Substitutions in a minibinder against Terrisporobacter aldoketomutase

The starting design is a helical minibinder of 93 residues, modelled against aldoketomutase from Terrisporobacter. Its first helix lies across the target's β-strands, while its second helix and N-terminal loop meet a long target loop beside them. Nothing here is measured: every structure and outcome is a prediction.

Target sequence: MKFQWTTIQVTNLDNSLKFYKDLLGMKISRVIEGGNHQIVMLGEDDDAKIELIPISTASKENLGNGVSIGIAFKQLDDLVEKIKSKNIPVVGPITPMPDIRFFFVNDPDGYTIQLLDE

Starting design: QRRLSAREREFIRAFSFLLQKELQSRAGLSDINRQMNAFMRLFYRAYLEIAEGESREEIVRDIKRRIDSMPGLSEEEKRIAKDTLEEFLRFLQ

Here is the predicted structure of the unmutated complex.
């Protein structure tokens, strides 16, 4: 058994791509055309993916709730400084013990990303 | 220092997320990084003391007194931290 992907609904695909692709550095692995919208999958070929599905007119009240996505990065300190330079709030470092640290950041729709060292 | 097991690391991450969300949505911490670290260190220390044979009731009571004495916390923040302590300890048992 292998976890394949998670799907999140987003209000603006371009804003989500600026966050996940341009800011966090995630790779577009697949683009799926459907009607007047694109569906984008992010992640390396052998990794689980994040799938972005834009909503056009659906209710937005449940976006960002009940989900935390953990992502590990090689240059976490550099990434955190880059995120802060964009005026995006970052919670952390959270270091309950010396051998663990992490940060939290919200994507444009309120989905929580936990940022980890590789 | 004692190293964290994989189970302990996962619980710390999960409860830090819940505590962060609860405090930000309800209490509005101005110094969230410092407060989060203080609470999570206190919770994990309580877990270790209970695991080493200390009375759960005495440890919980002592930690709640420490939370009540922390400067710069609103009453709502204190209540949230105390409730989260009970949840944290239940999951680690």
């Amino acid at each position: 058994m292998k976890f394949q992907w998670t799907t999140i609904q987003v209000t603006n695909l371009d804003n989500s791509l600026k966050f996940y692709k341009d800011l966090l550095g995630m790779k577009i692995s697949r683009v799926i055309e459907g009607g007047n919208h694109q569906i984008v999958m992010l992640g390396e070929d052998d990794d689980a993916k994040i799938e972005l599905i834009p909503i056009s007119t659906a209710s937005k009240e449940n976006l960002g709730n009940g989900v935390s996505i953990g992502i590990a990065f090689k240059q976490l300190d550099d990434l955190v400084e880059k995120i802060k330079s964009k005026n995006i709030p970052v919670v952390g470092p959270i270091t309950p013990m010396p051998d663990i640290r992490f940060f939290f950041v919200n994507d444009p729709d309120g989905y929580t990303i936990q940022l980890l060292d590789e | 220092q004692r190293r964290l097991s994989a189970r302990e690391r996962e619980f710390i991450r999960a409860f830090s997320f819940l505590l962060q969300k609860e405090l930000q949505s309800r209490a509005g911490l101005s110094d969230i990084n410092r407060q989060m670290n203080a609470f999570m260190r206190l919770f994990y220390r309580a877990y270790l003391e209970i695991a080493e044979g200390e009375s759960r009731e005495e440890i919980v009571r002592d930690i709640k007194r420490r939370i009540d004495s922390m400067p710069g916390l609103s009453e709502e923040e204190k209540r949230i931290a105390k409730d989260t302590l009970e949840e944290f300890l239940r999951f680690l048992q």

Each design is made from, and compared with, the best so far, called the parent sequence.

The first design, I12E/R13K, alters binder helix 1. Ile12 packs on the target's Pro96, Ile100 and Phe102, while Arg13 lies against Phe102, Gln114 and Leu116. With both substitutions in place, the binder is predicted to underperform the parent sequence. No reliable pose emerges. Burying a carboxylate among nonpolar groups is probably costly, though the lysine may contribute too.

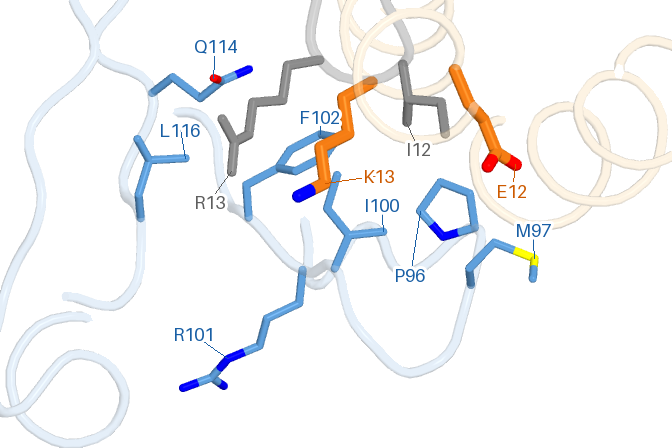
I12E/R13K overlaid on the parent pose near Pro96, Ile100, Phe102, Gln114 and Leu116, with old side chains gray, new ones orange and target residues blue. Throughout, dashed lines are the polar contacts of just the one model drawn; the text goes by what most predictions agree on, which may be fewer bonds.

R3Q/L4F changes the binder's N-terminal loop, where Arg3 grazes the target's Asp99 and Leu4 rests on Met97 and Ile100. Predicted affinity goes down. The binder's placement becomes uncertain; a rigid ring may fit poorly where leucine sat, but the two effects cannot be separated.

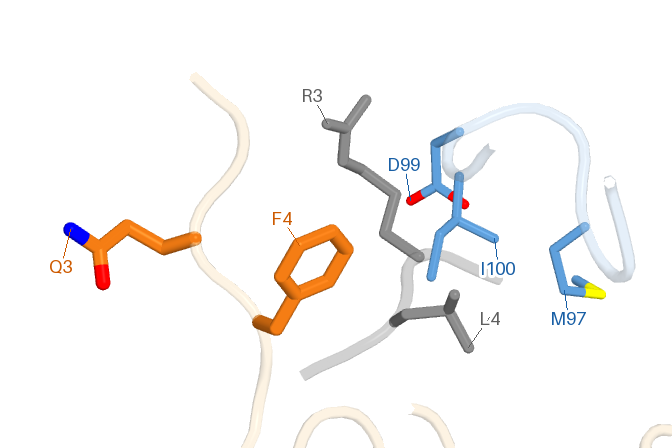
R3Q/L4F overlaid on the parent pose beside the target's Met97, Asp99 and Ile100.

R3H changes only that arginine at the edge of the target's Asp99. Introducing it is expected to lower binding. The model finds no convincing pose, which so slight an original contact does not explain.

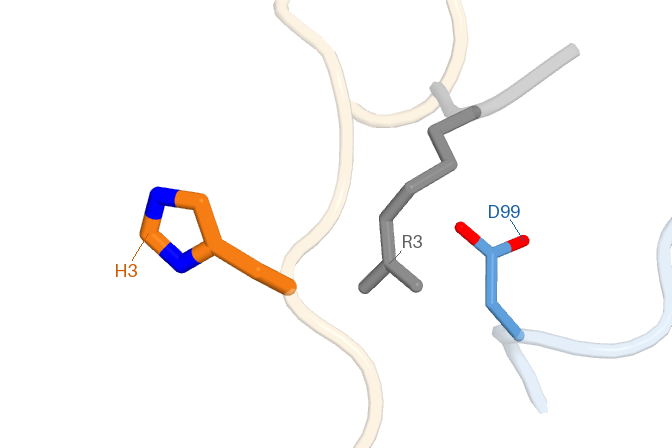
R3H overlaid on the parent pose next to the target's Asp99.

S16D replaces a small helix 1 residue sitting on the target's Phe102 and Phe104. Compared with the parent sequence, it produces looser predicted binding. No dependable pose remains, probably because aspartate must shed water against aromatic rings that cannot offset its charge.

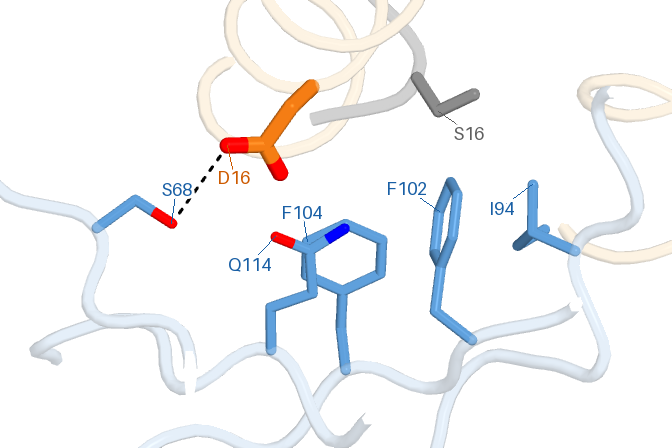
S16D beside the target's Phe102 and Phe104.

L4H/F17E replaces binder Leu4, on the target's Met97 and Ile100, and Phe17, which covers Ser68, Phe104 and Thr112. The modelled binder appears to underperform the parent sequence. Its position is unresolved, plausibly because two hydrophobic contacts turn polar at once.

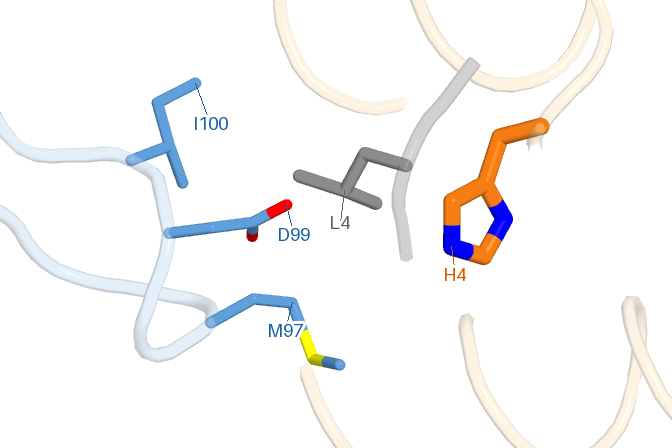
L4H overlaid on the parent pose by the target's Met97, Asp99 and Ile100.

In Q1S/R41W, binder Gln1 only brushes the target's Pro98, whereas Arg41 in helix 2 hydrogen-bonds to Thr95 and packs on Pro96. Predicted affinity falls. The complex has no trustworthy pose. Tryptophan may be too bulky beside this loop, although it is not tested alone.

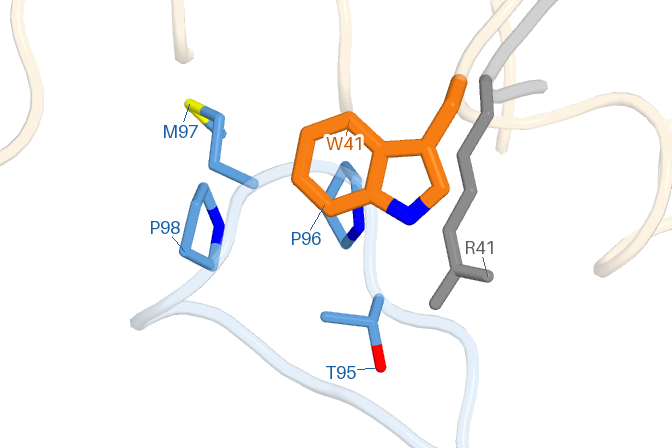
R41W alongside target residues Thr95 to Pro98.

Q20L/N33T touches both helices. Binder Gln20 lies on the target's Val91 and Phe104, and Asn33 hydrogen-bonds to the backbone of Gly92. Introducing the pair is predicted to raise binding, and it becomes the parent sequence. Both new residues keep these contacts; binder Phe17 gains target Gly66, while Arg13 loses its packing on Gln114. Leucine plausibly suits the nonpolar patch better, though threonine may share the credit.

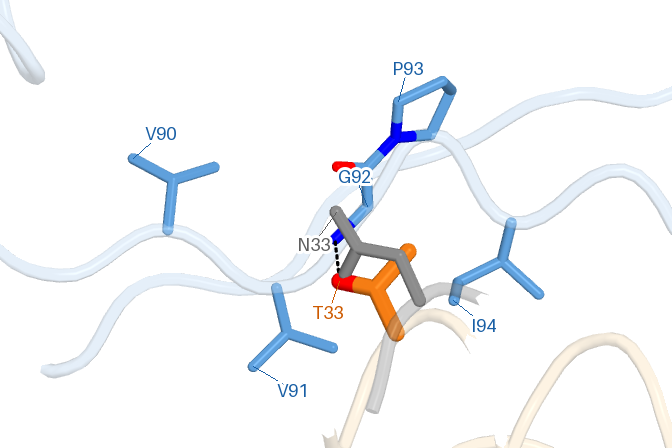
N33T beside the target's Val91, Gly92 and Pro93.

L20N/K21S replaces the new leucine, on the target's Val91 and Phe104, and binder Lys21, which began with a hydrogen bond to Thr112. The pair produces much looser computed binding. No clear pose survives. A short, polar asparagine probably covers the hydrophobic patch poorly, and serine has little of lysine's reach.

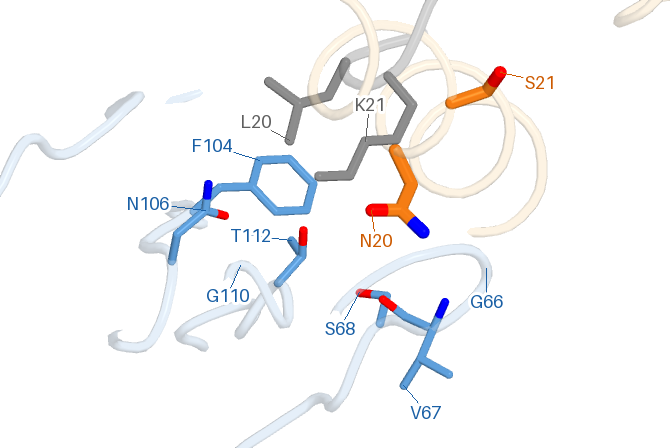
L20N/K21S overlaid on the parent pose near the target's Phe104, Asn106 and Thr112.

R9K alters a helix 1 arginine that forms a salt bridge with the target's Asp99, hydrogen-bonds to its backbone and packs on Ile100. With lysine in place, the binder is predicted to outbind the parent sequence, and the substitution is kept. The salt bridge goes, but Lys9 retains the other contacts and packs on Asp99. Binder Leu4 gains packing and a backbone hydrogen bond with Asp99, while Arg41 loses one bond to Thr95. The slimmer lysine may let the binder's loop settle closer.

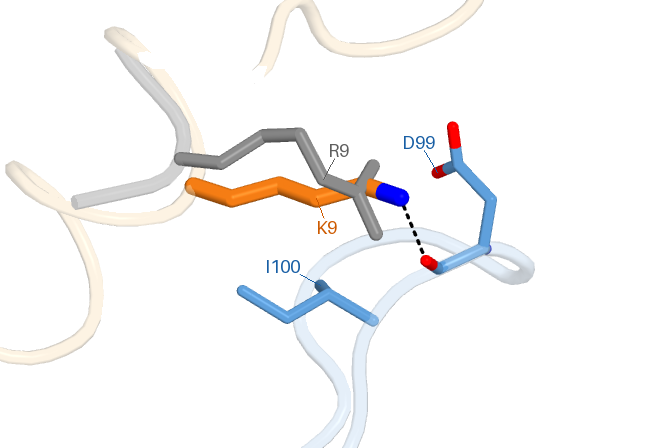
R9K with the target's Asp99 and Ile100.

T33L/N37Y changes two helix 2 residues that hydrogen-bond to the target's backbone: Thr33 at Gly92, and Asn37 at Pro93 and Thr95. Predicted affinity drops sharply. The binder cannot be placed reliably. Leucine has no hydrogen-bonding side chain and tyrosine is much larger than asparagine, so this close polar fit is probably lost.

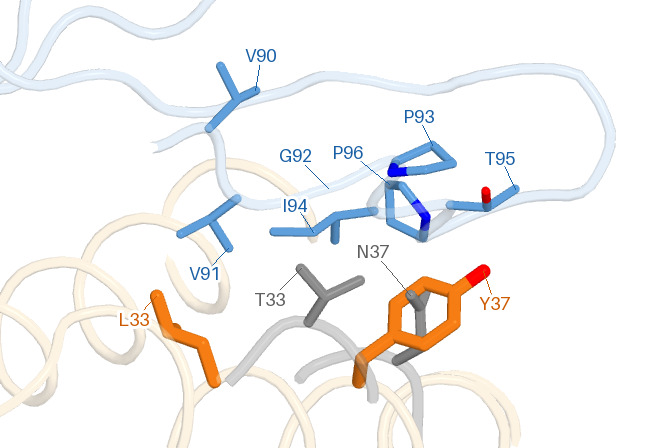
T33L/N37Y along target residues Val90 to Pro96.

F17V/N37W/M40F replaces binder Phe17, on the target's strands around Phe104, Asn37, bonded to the loop backbone, and Met40, on Pro96. Introducing all three is expected to lower binding greatly. No credible pose is found. Valine may leave a gap while the two new rings crowd the target loop.

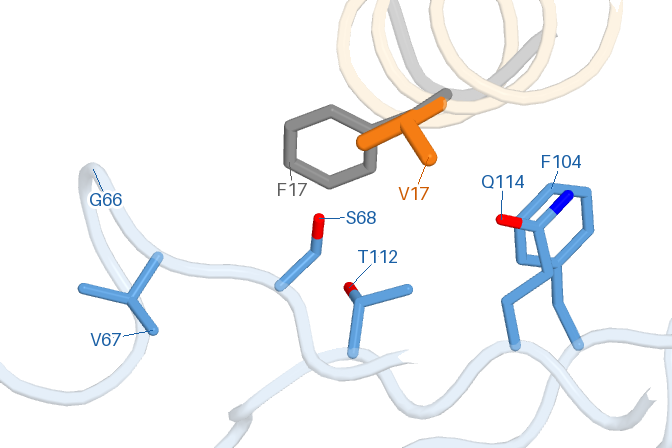
F17V facing the target's Val67, Ser68, Phe104 and Thr112.

K9H/F17Y/L20S alters three helix 1 contacts: Lys9 with the target's Asp99 and Ile100, Phe17 with the strands, and Leu20 with Val91 and Phe104. The combination produces far looser predicted binding. The pose is again uncertain. Serine likely uncovers nonpolar surface, but histidine's shorter reach or tyrosine's hydroxyl could also matter.

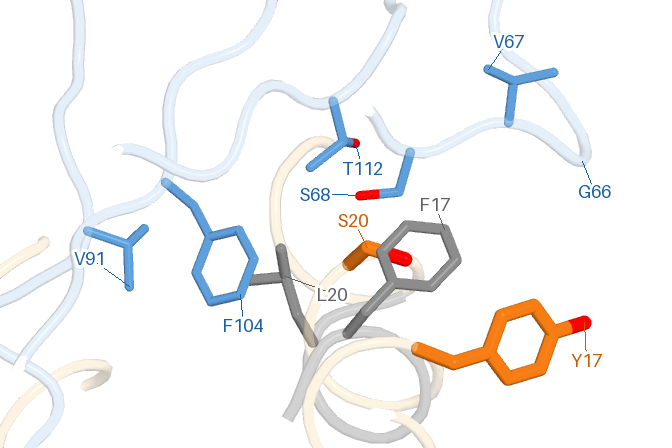
F17Y/L20S near the target's Ser68, Val91, Phe104 and Thr112.

In R3I/I32L/R41K, binder Arg3 skims the target's Asp99, Ile32 packs on Val91, and Arg41 contacts Thr95 and Pro96. The modelled binder appears to match the parent sequence, which stays unchanged. Ile3 and Leu32 make the old contacts, and Lys41 keeps Pro96 but loses the bond to Thr95's backbone. Neither that bond nor a charge at position 3 seems essential.

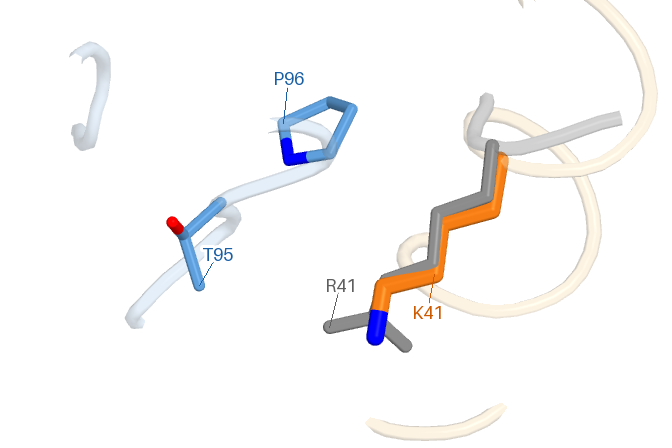
R41K beside the target's Thr95 and Pro96.

L4Y/F17E replaces binder Leu4, now touching the target's Met97, Asp99 and Ile100, and Phe17, touching Val67, Ser68, Phe104 and Thr112. Predicted affinity goes down. Tyr4 keeps only Met97 and Glu17 only Ser68. Nearby contacts shift: binder Lys9 trades its backbone bond for a salt bridge with Asp99, and Ile12 leaves Phe102. The lost packing probably outweighs the new ion pair.

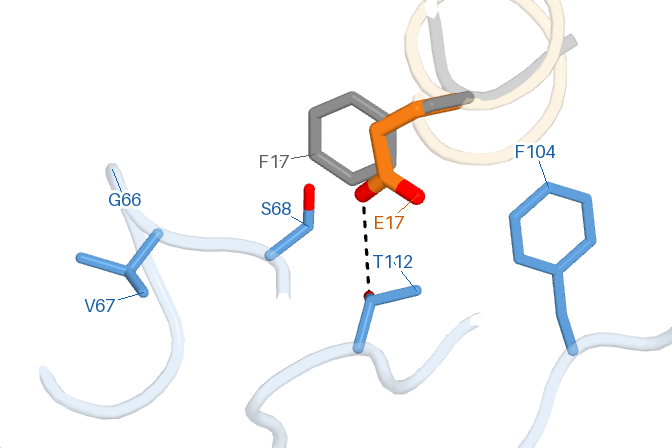
F17E opposite the target's Val67, Ser68, Phe104 and Thr112.

K21T/M36L changes binder Lys21, by now scarcely reaching the target's Thr112, and Met36, which packs on Ile94. Introducing them is predicted to leave binding about intact, and neither is carried forward. Thr21 makes no lasting contact, and Leu36 still covers Ile94. Binder Leu29 gains target Pro89 as Arg13 loses Leu116. Position 21 seems dispensable, and leucine an adequate stand-in at 36.

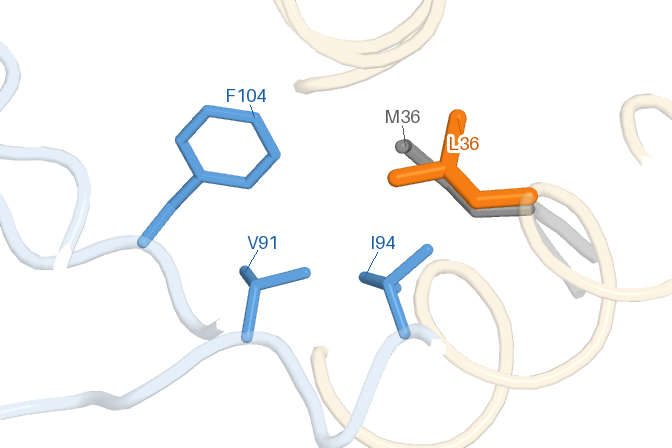
M36L near the target's Val91, Ile94 and Phe104.

L4M/A81G pairs the binder's loop leucine, on the target's Met97, Asp99 and Ile100, with a helix 4 alanine that has no stable target contact. It produces tighter predicted binding and becomes the parent sequence. Met4 keeps the same contacts, and Gly81 adds none. Flexible methionine may fit the loop better, but the contacts do not explain the gain or show which substitution causes it.

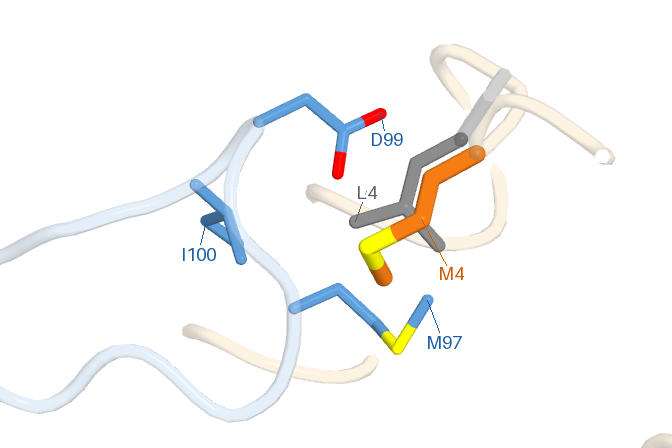
L4M against the target's Met97, Asp99 and Ile100.

S16A/I32L/M40L changes binder Ser16, on the target's Phe102 and Phe104, Ile32, on Val91, and Met40, on Pro96. With these in place, the binder is predicted to outbind the parent sequence, and all three are retained. Each keeps its partners, and binder Leu29 now packs on target Pro89 and Val91. Removing a hydroxyl from between aromatic rings may help, as may snugger helix 2 packing; no substitution is isolated.

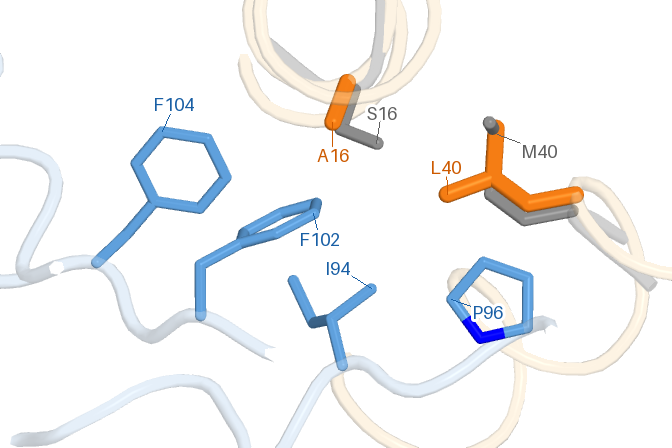
S16A/M40L by the target's Ile94, Pro96, Phe102 and Phe104.

In Q1M/L20V/M36E, binder Gln1 lightly touches the target's Pro98, Leu20 spans Val91 and Phe104, and Met36 covers Ile94. Predicted affinity falls steeply. Met1 picks up target Met97, but Val20 loses Val91 and Glu36 hardly reaches Ile94. Binder Leu29 loses its contacts, and Phe17 leaves Gly66. A shorter side chain and a new charge probably loosen the hydrophobic cluster together.

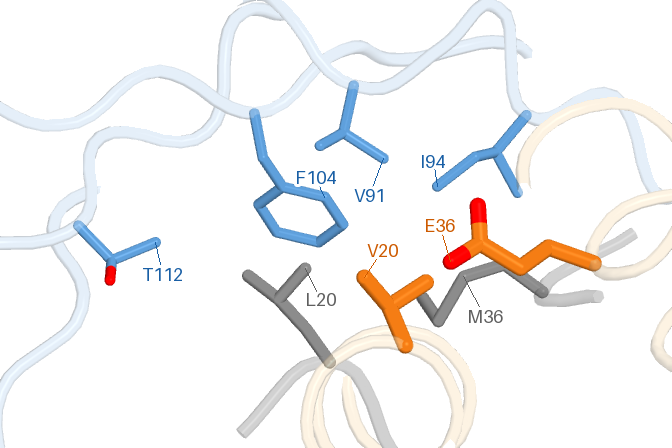
L20V/M36E near the target's Val91, Ile94 and Phe104.

A16F/L32M replaces binder Ala16, on the target's Phe102 and Phe104, and Leu32, on Val91. Introducing the pair is expected to lower binding substantially. No well-defined pose results. A phenyl ring probably cannot fit where alanine does, though methionine's part is unknown.

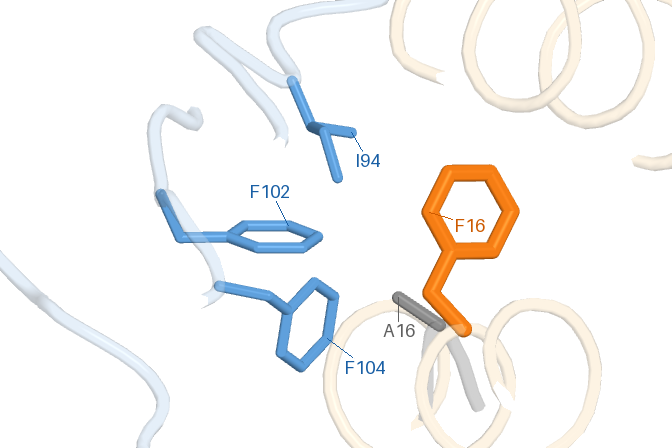
A16F among the target's Ile94, Phe102 and Phe104.

The best design overall carries L4M/R9K/S16A/Q20L/I32L/N33T/M40L/A81G. It is predicted to bind far better than the starting design, with a confidently modelled interface.

Final sequence: QRRMSAREKEFIRAFAFLLLKELQSRAGLSDLTRQMNAFLRLFYRAYLEIAEGESREEIVRDIKRRIDSMPGLSEEEKRIGKDTLEEFLRFLQ

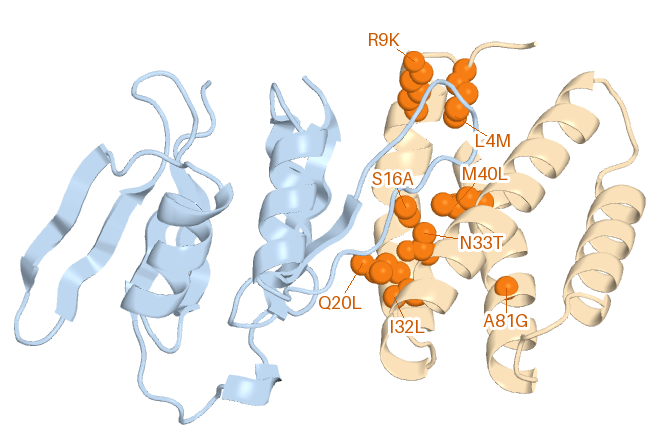
The final complex, with the target pale blue, the binder pale orange and side chains that differ from the start as orange spheres.

The predictions favor close nonpolar coverage of the target's Val91, Ile94, Phe102 and Phe104. On binder helix 1, that means isoleucine at 12, a small uncharged residue at 16, phenylalanine at 17 and leucine at 20, with Arg13 reaching Leu116. On helix 2, leucine or methionine-like side chains at 29, 32, 36 and 40 follow the target loop from Pro89 to Pro96, while compact polar residues at 33 and 37 hydrogen-bond to its backbone. Around the target's Asp99 and Ile100, the models favor methionine or leucine at binder position 4 and lysine at 9, with no need for a salt bridge.

They disfavor acidic residues at binder positions 12, 16, 17 and 36, short side chains at 20, histidine at 3, and rings at 4, 16, 37, 40 and 41. Most of these were tried in combination, so the overall pattern is firmer than any single rule.